# Nanobody design against a D-alanyl carrier protein

Target, D-alanyl carrier protein from Viridibacillus: MEKQKVYELLAEVCQEDVVVEQPDIDLFEEGLLDSFGIITFLVEVEEKFGISVSITEFTREEWNTPNRIAEQLAERV

Starting nanobody, numbered sequentially: QVQLQESGGGLVQPGGSLRLSCAASGSTISDYVLGWYRQPPGKQREWVATINSGGRTLYADSVKGRFAISRDNAKNTVYLQMNDLKPEDTAVYYCNALKGLALSWGQGTQVTVSS

In silico complex, binder last:
């Protein structure tokens, strides 16, 4: 899994390029990713990468930055 | 803490329609992202549809064009209009409510599509 592809998808969902520019930015503290954005992202991840992630797996502690999200998805390839 | 209760399930013929309701209590739903999920017999729960506070909707490919999610904030209720039902739509249907990462689920209502 290329992390850059994950960053670009997150930037589309958040509608913010800072997600690509700063992959350690906290998406929740900065207000970049809301509840609907999370659902949108998980739907797009399954469509584009073939990875299925339940909403119950998505936690602030493990999924709060673009880099951490990419790492979580890489574990599921 | 929001509590959710589904209703409107039942037995319906293929090609038929049902409207599910999910009544919320304990909190108003106006700020929540609301969703419908289903658990087919012997399978894991799967996502069906989501609606945000502004009325934007998303649908699973398998239901797109057949199902419509809607919300009525004044009645504190979310709906799922299910048209052109198929045997593979047979499942227990659950609504949920998400605010931030706080997630609440309903108890479920059975939908059976059978000839």
């Amino acid at each position: 899994m290329e992390k850059q592809k994950v960053y670009e998808l997150l930037a589309e969902v958040c509608q913010e390029d800072v997600v690509v520019e700063q992959p350690d930015i906290d998406l929740f503290e900065e207000g970049l990713l809301d509840s609907f954005g999370i659902i949108t992202f998980l739907v797009e991840v399954e469509e584009k990468f073939g990875i299925s992630v339940s909403i119950t797996e998505f936690t602030r502690e493990e999924w709060n930055t673009p880099n951490r999200i990419a790492e979580q998805l890489a574990e599921r390839v | 803490q929001v509590q959710l209760q589904e209703s409107g399930g039942g037995l319906v013929q293929p090609g038929g329609s049902l409207r599910l309701s999910c009544a919320a209590s304990g909190s108003t739903i106006s700020d929540y992202v609301l969703g419908w999920y289903r658990q087919p017999p012997g399978k894991q729960r799967e996502w069906v549809a989501t609606i945000n506070s502004g009325g934007r909707t998303l649908y699973a490919d398998s239901v797109k064009g057949r199902f419509a999610i809607s919300r009525d904030n004044a009645k504190n209720t979310v709906y799922l209009q299910m048209n052109d039902l198929k045997p593979e739509d047979t499942a227990v249907y659950y609504c949920n409510a998400l605010k931030g990462l706080a997630l609440s689920w309903g108890q479920g209502t059975q939908v059976t599509v059978s000839s």

All structures and binding effects described here are computed rather than measured.

## Across the CDR loops

Problem: What does Leu58Pro + Lys99Leu + Leu101Met do in the nanobody's CDR2 and CDR3?

Solution: It gives a large predicted loss and cannot be placed reliably. Originally, Leu58 meets target Phe36 and Thr40, Lys99 grazes Ser35, and Leu101 lies against Ile38, Thr59 and Arg60. Proline could distort the backbone, but no substitution can be blamed individually.

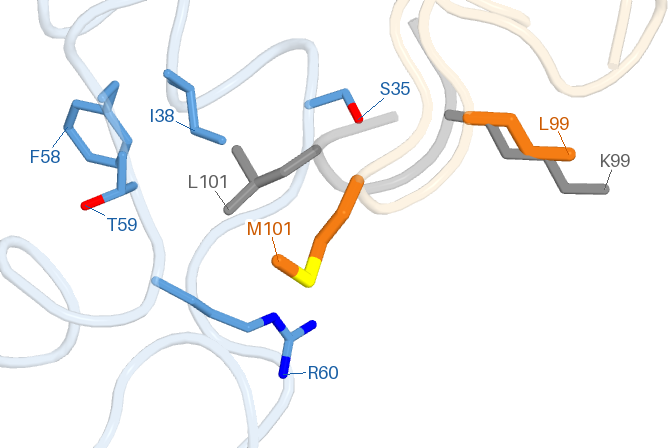
Leu101Met and Lys99Leu overlaid on the earlier pose near Ser35, Ile38 and Arg60, with old side chains gray, new ones orange and target residues blue. Dashes in these pictures mark polar contacts in a single prediction; the text goes by what most predictions agree on, which may be fewer bonds.

Problem: How does Val33Thr in CDR1 fare?

Solution: It is predicted to improve binding and becomes the parent sequence. Valine touches target Ser35 and Phe36; threonine keeps Phe36, while framework Trp105 gains contact with target Ile55. Threonine retains valine's branched shape, and its hydroxyl may suit this partly polar spot.

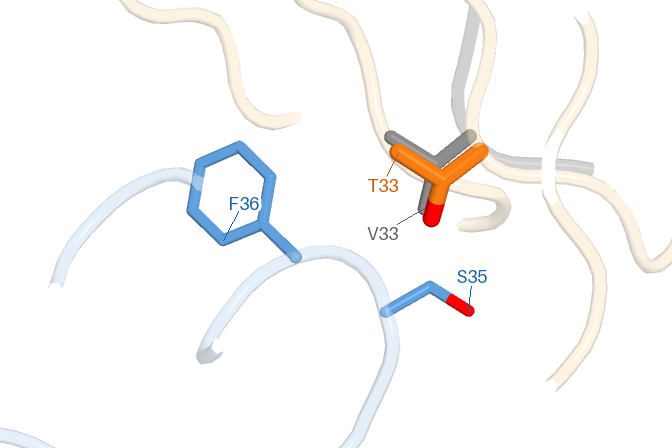
Val33Thr beside target Ser35 and Phe36.

Problem: What follows from Leu58Phe in CDR2?

Solution: The variant is predicted to bind far more weakly, with no dependable pose. Leucine nestles against target Phe36 and Thr40, where a rigid ring may be too bulky.

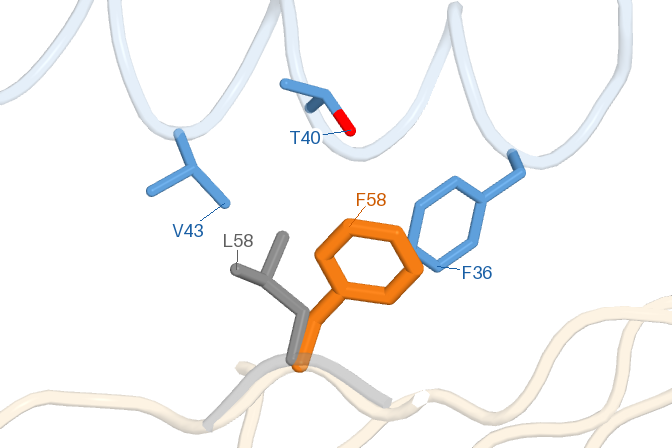
Leu58Phe overlaid on the earlier pose, with target Phe36, Thr40 and Val43.

Problem: How does CDR3 respond to Lys99Gly?

Solution: A large loss is predicted. Both residues only brush target Ser35, so contacts do not explain it. Glycine may leave the loop too flexible.

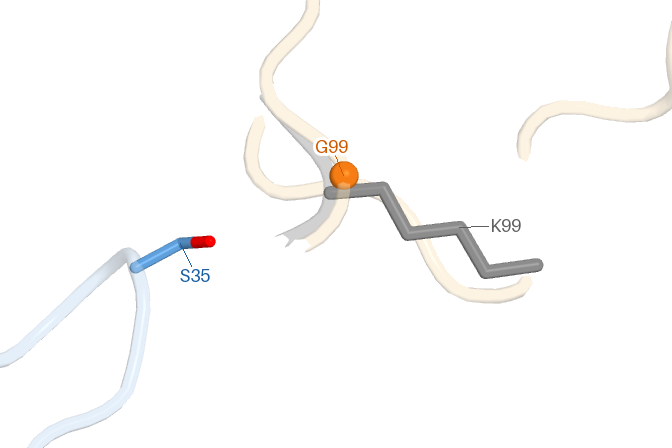
Lys99Gly near target Ser35.

Problem: What is the effect of Thr33His in CDR1?

Solution: It is predicted to be very damaging, and the binder's placement becomes uncertain. Threonine sits against target Phe36, perhaps leaving too little room for an imidazole ring.

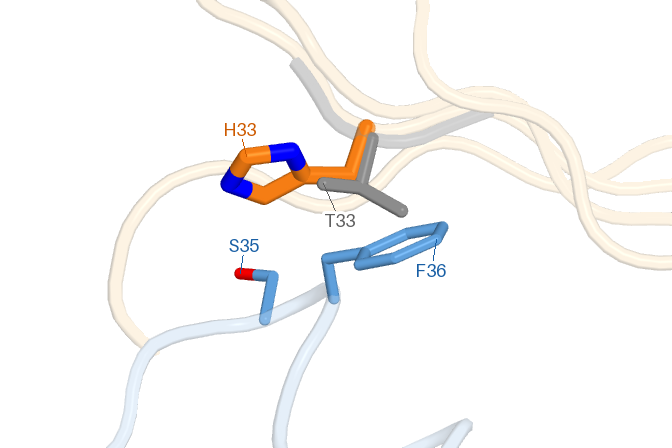
Thr33His overlaid on the earlier pose, with target Ser35 and Phe36.

Problem: What happens with Thr50Val in CDR2?

Solution: This variant is far inferior by the score and lacks a reliable pose. Thr50 contacts target Phe36 and Ile39. Valine is similar in shape, so the missing hydroxyl may matter, although no hydrogen bond to the target is evident.

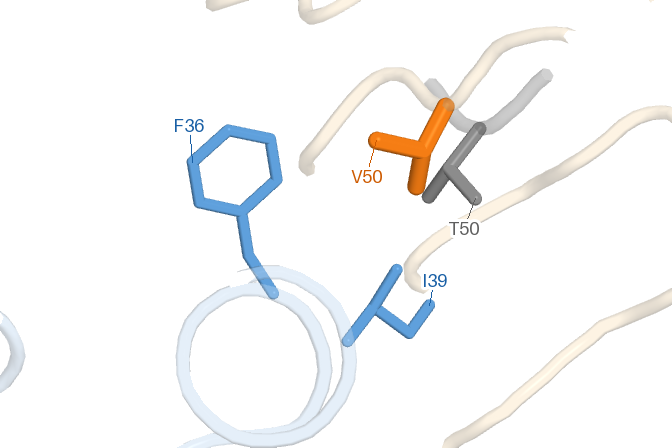
Thr50Val beside target Phe36 and Ile39.

## CDR3 and CDR1

Problem: What does Leu103Ile do in CDR3?

Solution: It brings a predicted gain and joins Thr33 in the parent sequence. Both isomers rest on target Ile55 and Thr56, so the contacts offer no clear explanation. The shifted branch may subtly alter the loop's fit.

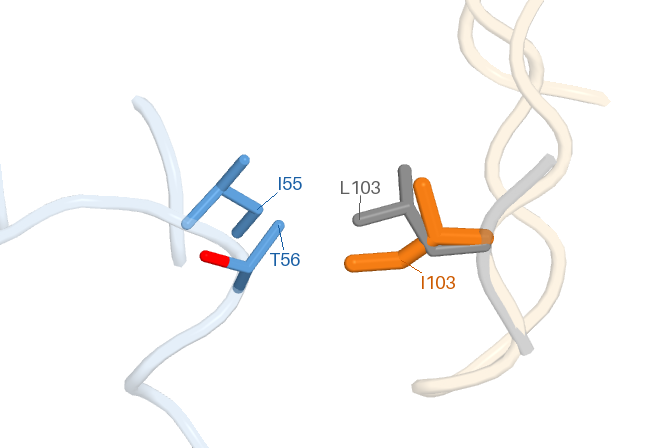
Leu103Ile beside target Ile55 and Thr56.

Problem: How does Thr33Ser in CDR1 compare?

Solution: It is predicted to impair binding severely, leaving no trustworthy pose. In the current parent sequence, Thr33 touches target Ser35 and Phe36. Serine keeps the hydroxyl but lacks the methyl group, suggesting that the branch shared by valine and threonine matters.

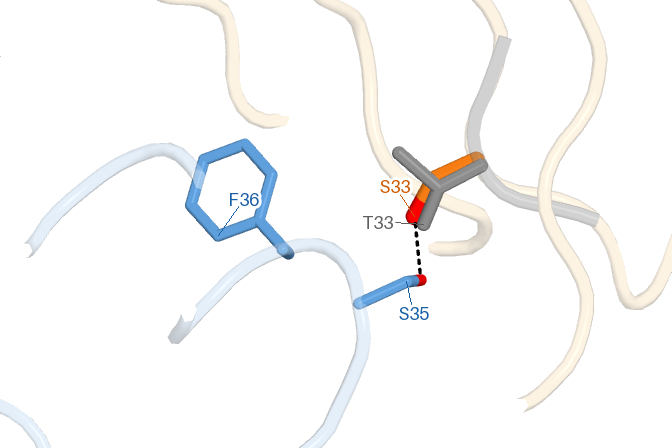
Thr33Ser beside target Ser35 and Phe36.

Problem: What comes of Gly100Ile in CDR3?

Solution: The variant is predicted to bind more weakly. The backbone hydrogen bond to target Ser35 survives, and isoleucine adds no packing. Its branched side chain may strain the loop.

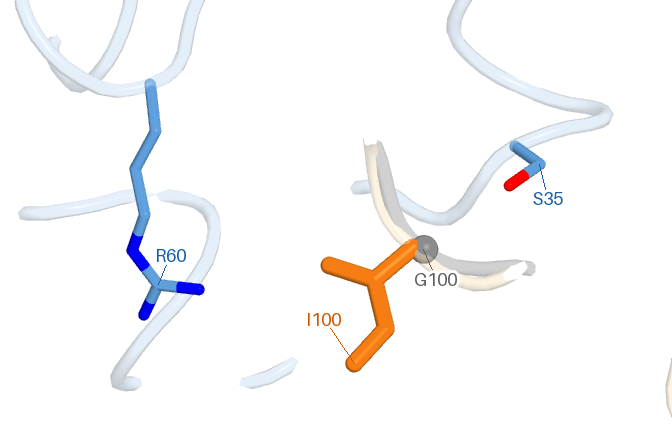
Gly100Ile with target Ser35 and Arg60.

Problem: How does CDR1 take Thr33Asp?

Solution: The predicted loss is large, and no convincing pose emerges. Aspartate gives up the branched shape that meets target Ser35 and Phe36. It also brings negative charge near target Asp34, which could add repulsion.

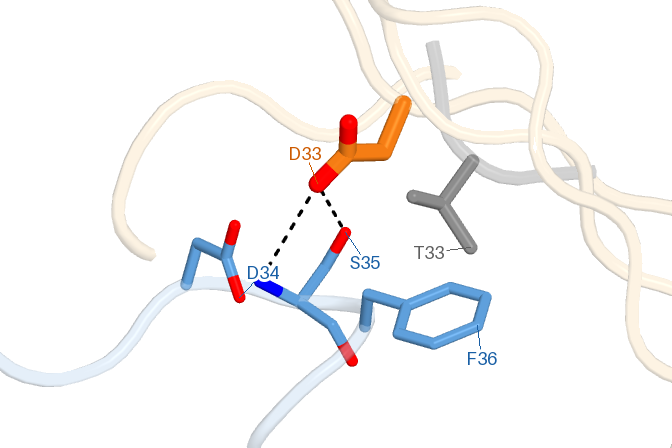
Thr33Asp with target Asp34, Ser35 and Phe36.

Problem: What results from Lys99Tyr in CDR3?

Solution: It is predicted to be tolerated, with essentially no change, and the parent sequence keeps lysine. Tyrosine likewise only skims target Ser35. Given the glycine result, having a side chain here may matter more than its charge.

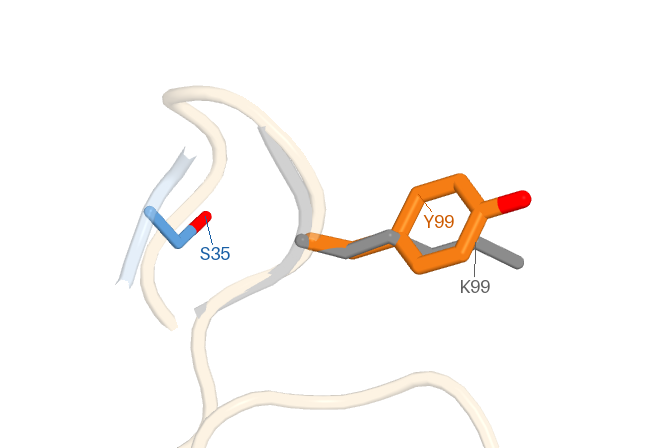
Lys99Tyr near target Ser35.

Problem: What does Leu98Ile do in CDR3?

Solution: It is predicted to impair binding. Leucine spans target Ser35 and Ile55, whereas isoleucine reaches only Ser35. Binder Thr33 gains a hydrogen bond to Ser35 but leaves Phe36, Gly100 loses its bond to Ser35, and Leu101 leaves Ile38. The new branching seems to unsettle neighbouring contacts.

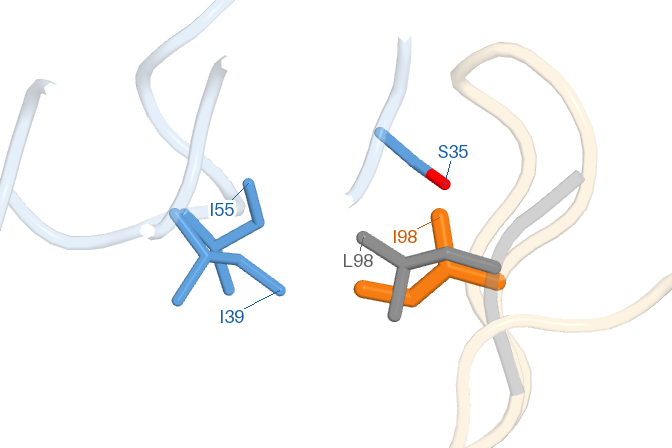
Leu98Ile with target Ser35, Ile39 and Ile55.

## CDR2 and its neighbours

Problem: How does Thr33Ser + Arg56Asn + Leu58Pro fare across CDR1 and CDR2?

Solution: The combination is far inferior by the score, with an unresolved placement. All three original residues lean on target Phe36, so shortening them may strip away its cover. Thr33Ser alone already gives a large predicted loss, leaving the others' effects unknown.

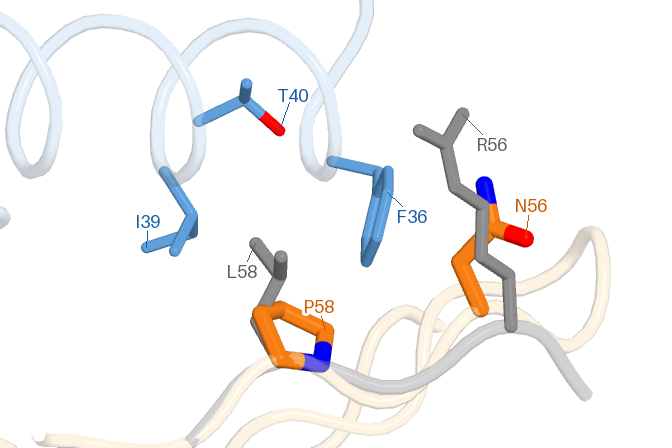
Leu58Pro and Arg56Asn overlaid on the earlier pose, with target Phe36, Ile39 and Thr40.

Problem: What about Thr50Leu + Leu58Tyr + Asn96Leu in CDR2 and CDR3?

Solution: Much weaker binding is predicted, without a credible pose. Thr50 and Leu58 flank target Phe36, while Asn96 hardly reaches Ile55. Losing the hydroxyl at 50 and adding a ring at 58 echo earlier losses, though the individual effects cannot be separated.

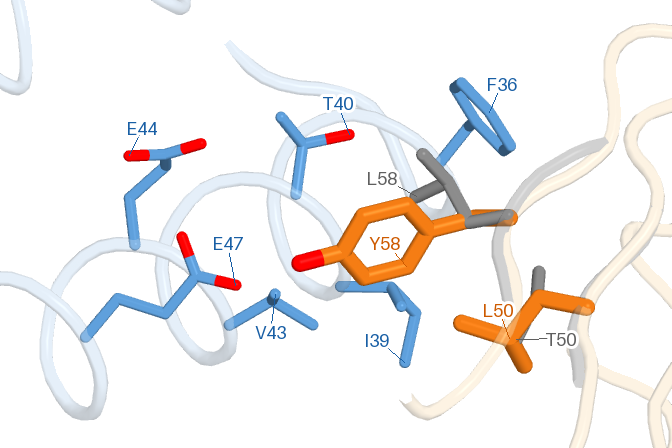
Leu58Tyr and Thr50Leu overlaid on the earlier pose, with target Phe36, Ile39, Thr40 and nearby residues.

## The CDR3 loop

Problem: What is the effect of Leu101Gln?

Solution: It is predicted to be highly damaging. Leu101 now contacts target Phe28, Ile38, Phe58, Thr59 and Arg60, but glutamine retains only Thr59 and Arg60. A polar amide appears poorly suited to the hydrophobic part of this pocket.

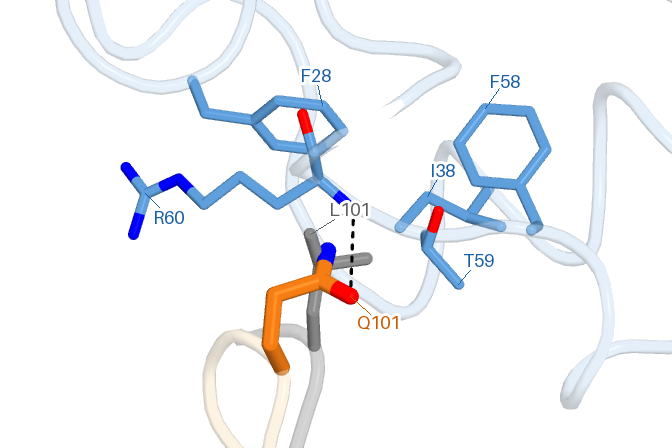
Leu101Gln with target Phe28, Ile38, Phe58, Thr59 and Arg60.

Problem: How does Leu98Tyr fare?

Solution: The result is a large predicted loss. Tyrosine keeps target Ser35 and Ile55 and adds Ile38 and Ile39, but binder Leu101 loses Ile38. With the rest of this loop unchanged, the ring may displace its neighbour.

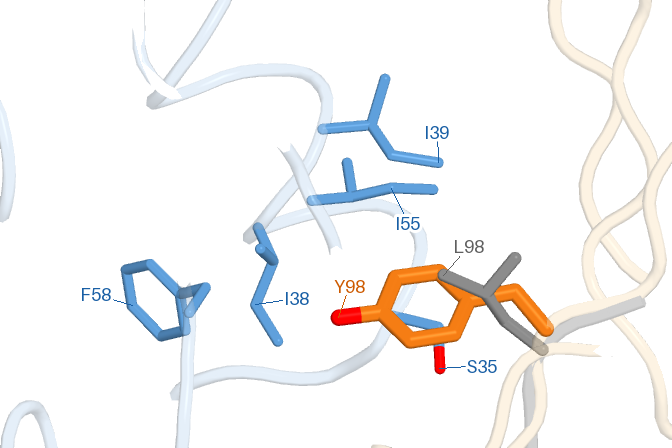
Leu98Tyr with target Ser35, Ile38, Ile39, Ile55 and Phe58.

Problem: What follows from Gly100Val?

Solution: The variant is inferior by the score. Its backbone still bonds to target Ser35, so contacts do not account for the loss. As with isoleucine, branching next to the backbone may be awkward here.

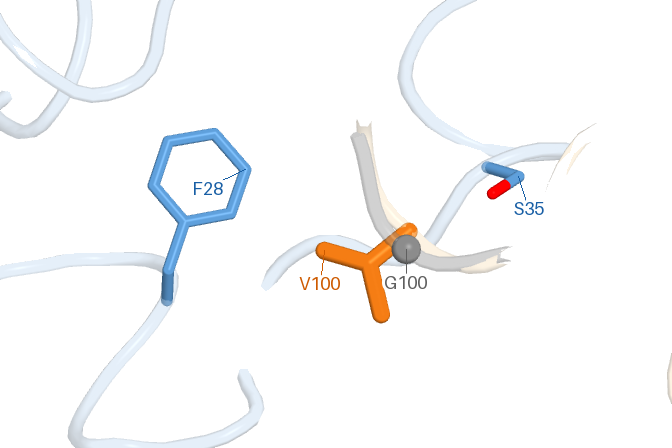
Gly100Val with target Phe28 and Ser35.

Problem: What does Leu101Tyr do?

Solution: Weaker binding is predicted, though the drop is smaller than with glutamine. Tyrosine meets the same target residues as leucine, including Phe28, Ile38 and Phe58. Its flat, hydroxyl-tipped ring may simply fit them less well.

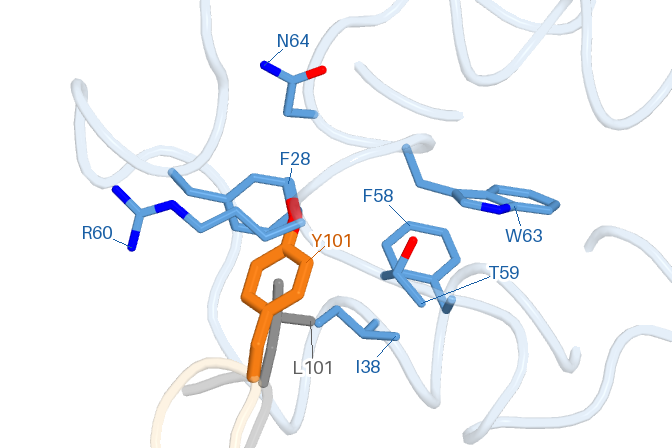
Leu101Tyr with target Phe28, Ile38, Phe58, Arg60 and nearby residues.

Problem: What comes of Leu98Tyr + Gly100Asp + Ile103Ala?

Solution: The combination is predicted to be advantageous and becomes the parent sequence. Tyr98 again adds target Ile38 and Ile39 to Ser35 and Ile55, but this time Leu101 keeps Ile38. Asp100 loses the backbone hydrogen bond to Ser35, Ala103 keeps Ile55 but releases Thr56, and framework Tyr37 leaves Ile55. Since Leu98Tyr alone gives a large predicted loss, its companions may let the loop accommodate the ring; neither is tested separately.

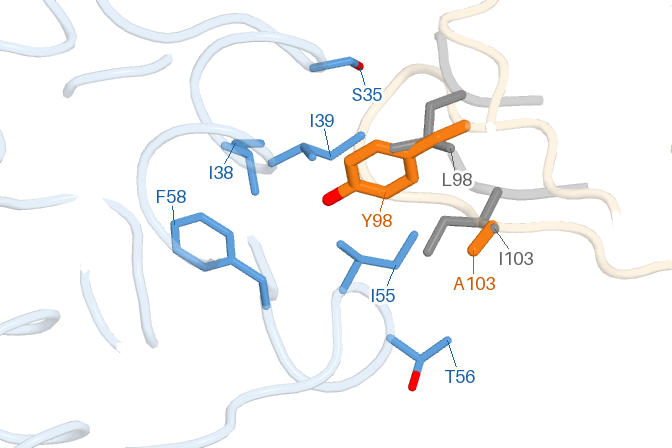
Leu98Tyr and Ile103Ala with target Ser35, Ile38, Ile39, Ile55, Thr56 and Phe58.

## What this target wants

The best design carries Val33Thr + Leu98Tyr + Gly100Asp + Leu103Ala relative to the start. It is predicted to bind far more tightly, with moderate confidence in the modelled interface.

Final nanobody: QVQLQESGGGLVQPGGSLRLSCAASGSTISDYTLGWYRQPPGKQREWVATINSGGRTLYADSVKGRFAISRDNAKNTVYLQMNDLKPEDTAVYYCNAYKDLAASWGQGTQVTVSS

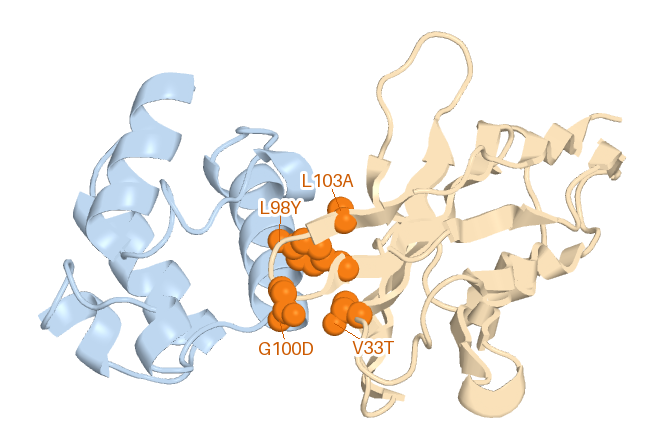
The final complex, with the target pale blue, the binder pale orange and side chains that differ from the start as orange spheres.

The predictions favor close packing around the target's helical Phe36, supplied by binder Thr33, Thr50, Asn52, Arg56 and Leu58. They prefer a small branched side chain at 33, threonine at 50 and leucine at 58.

In CDR3, they favor aliphatic Leu101 against target Phe28, Ile38, Phe58 and Arg60. Tyr98 covers target Ile38, Ile39 and Ile55, but is favored only alongside Asp100 + Ala103. Framework Trp47 and Trp105 add packing on target Val43 and Ile55, respectively. Binder Asp61 remains near the like-charged target Glu47, an untested possible weakness.

The predictions argue against histidine, serine or aspartate at binder position 33, valine at 50, phenylalanine at 58, isoleucine at 98, glycine at 99, valine or isoleucine at 100, and glutamine or tyrosine at 101.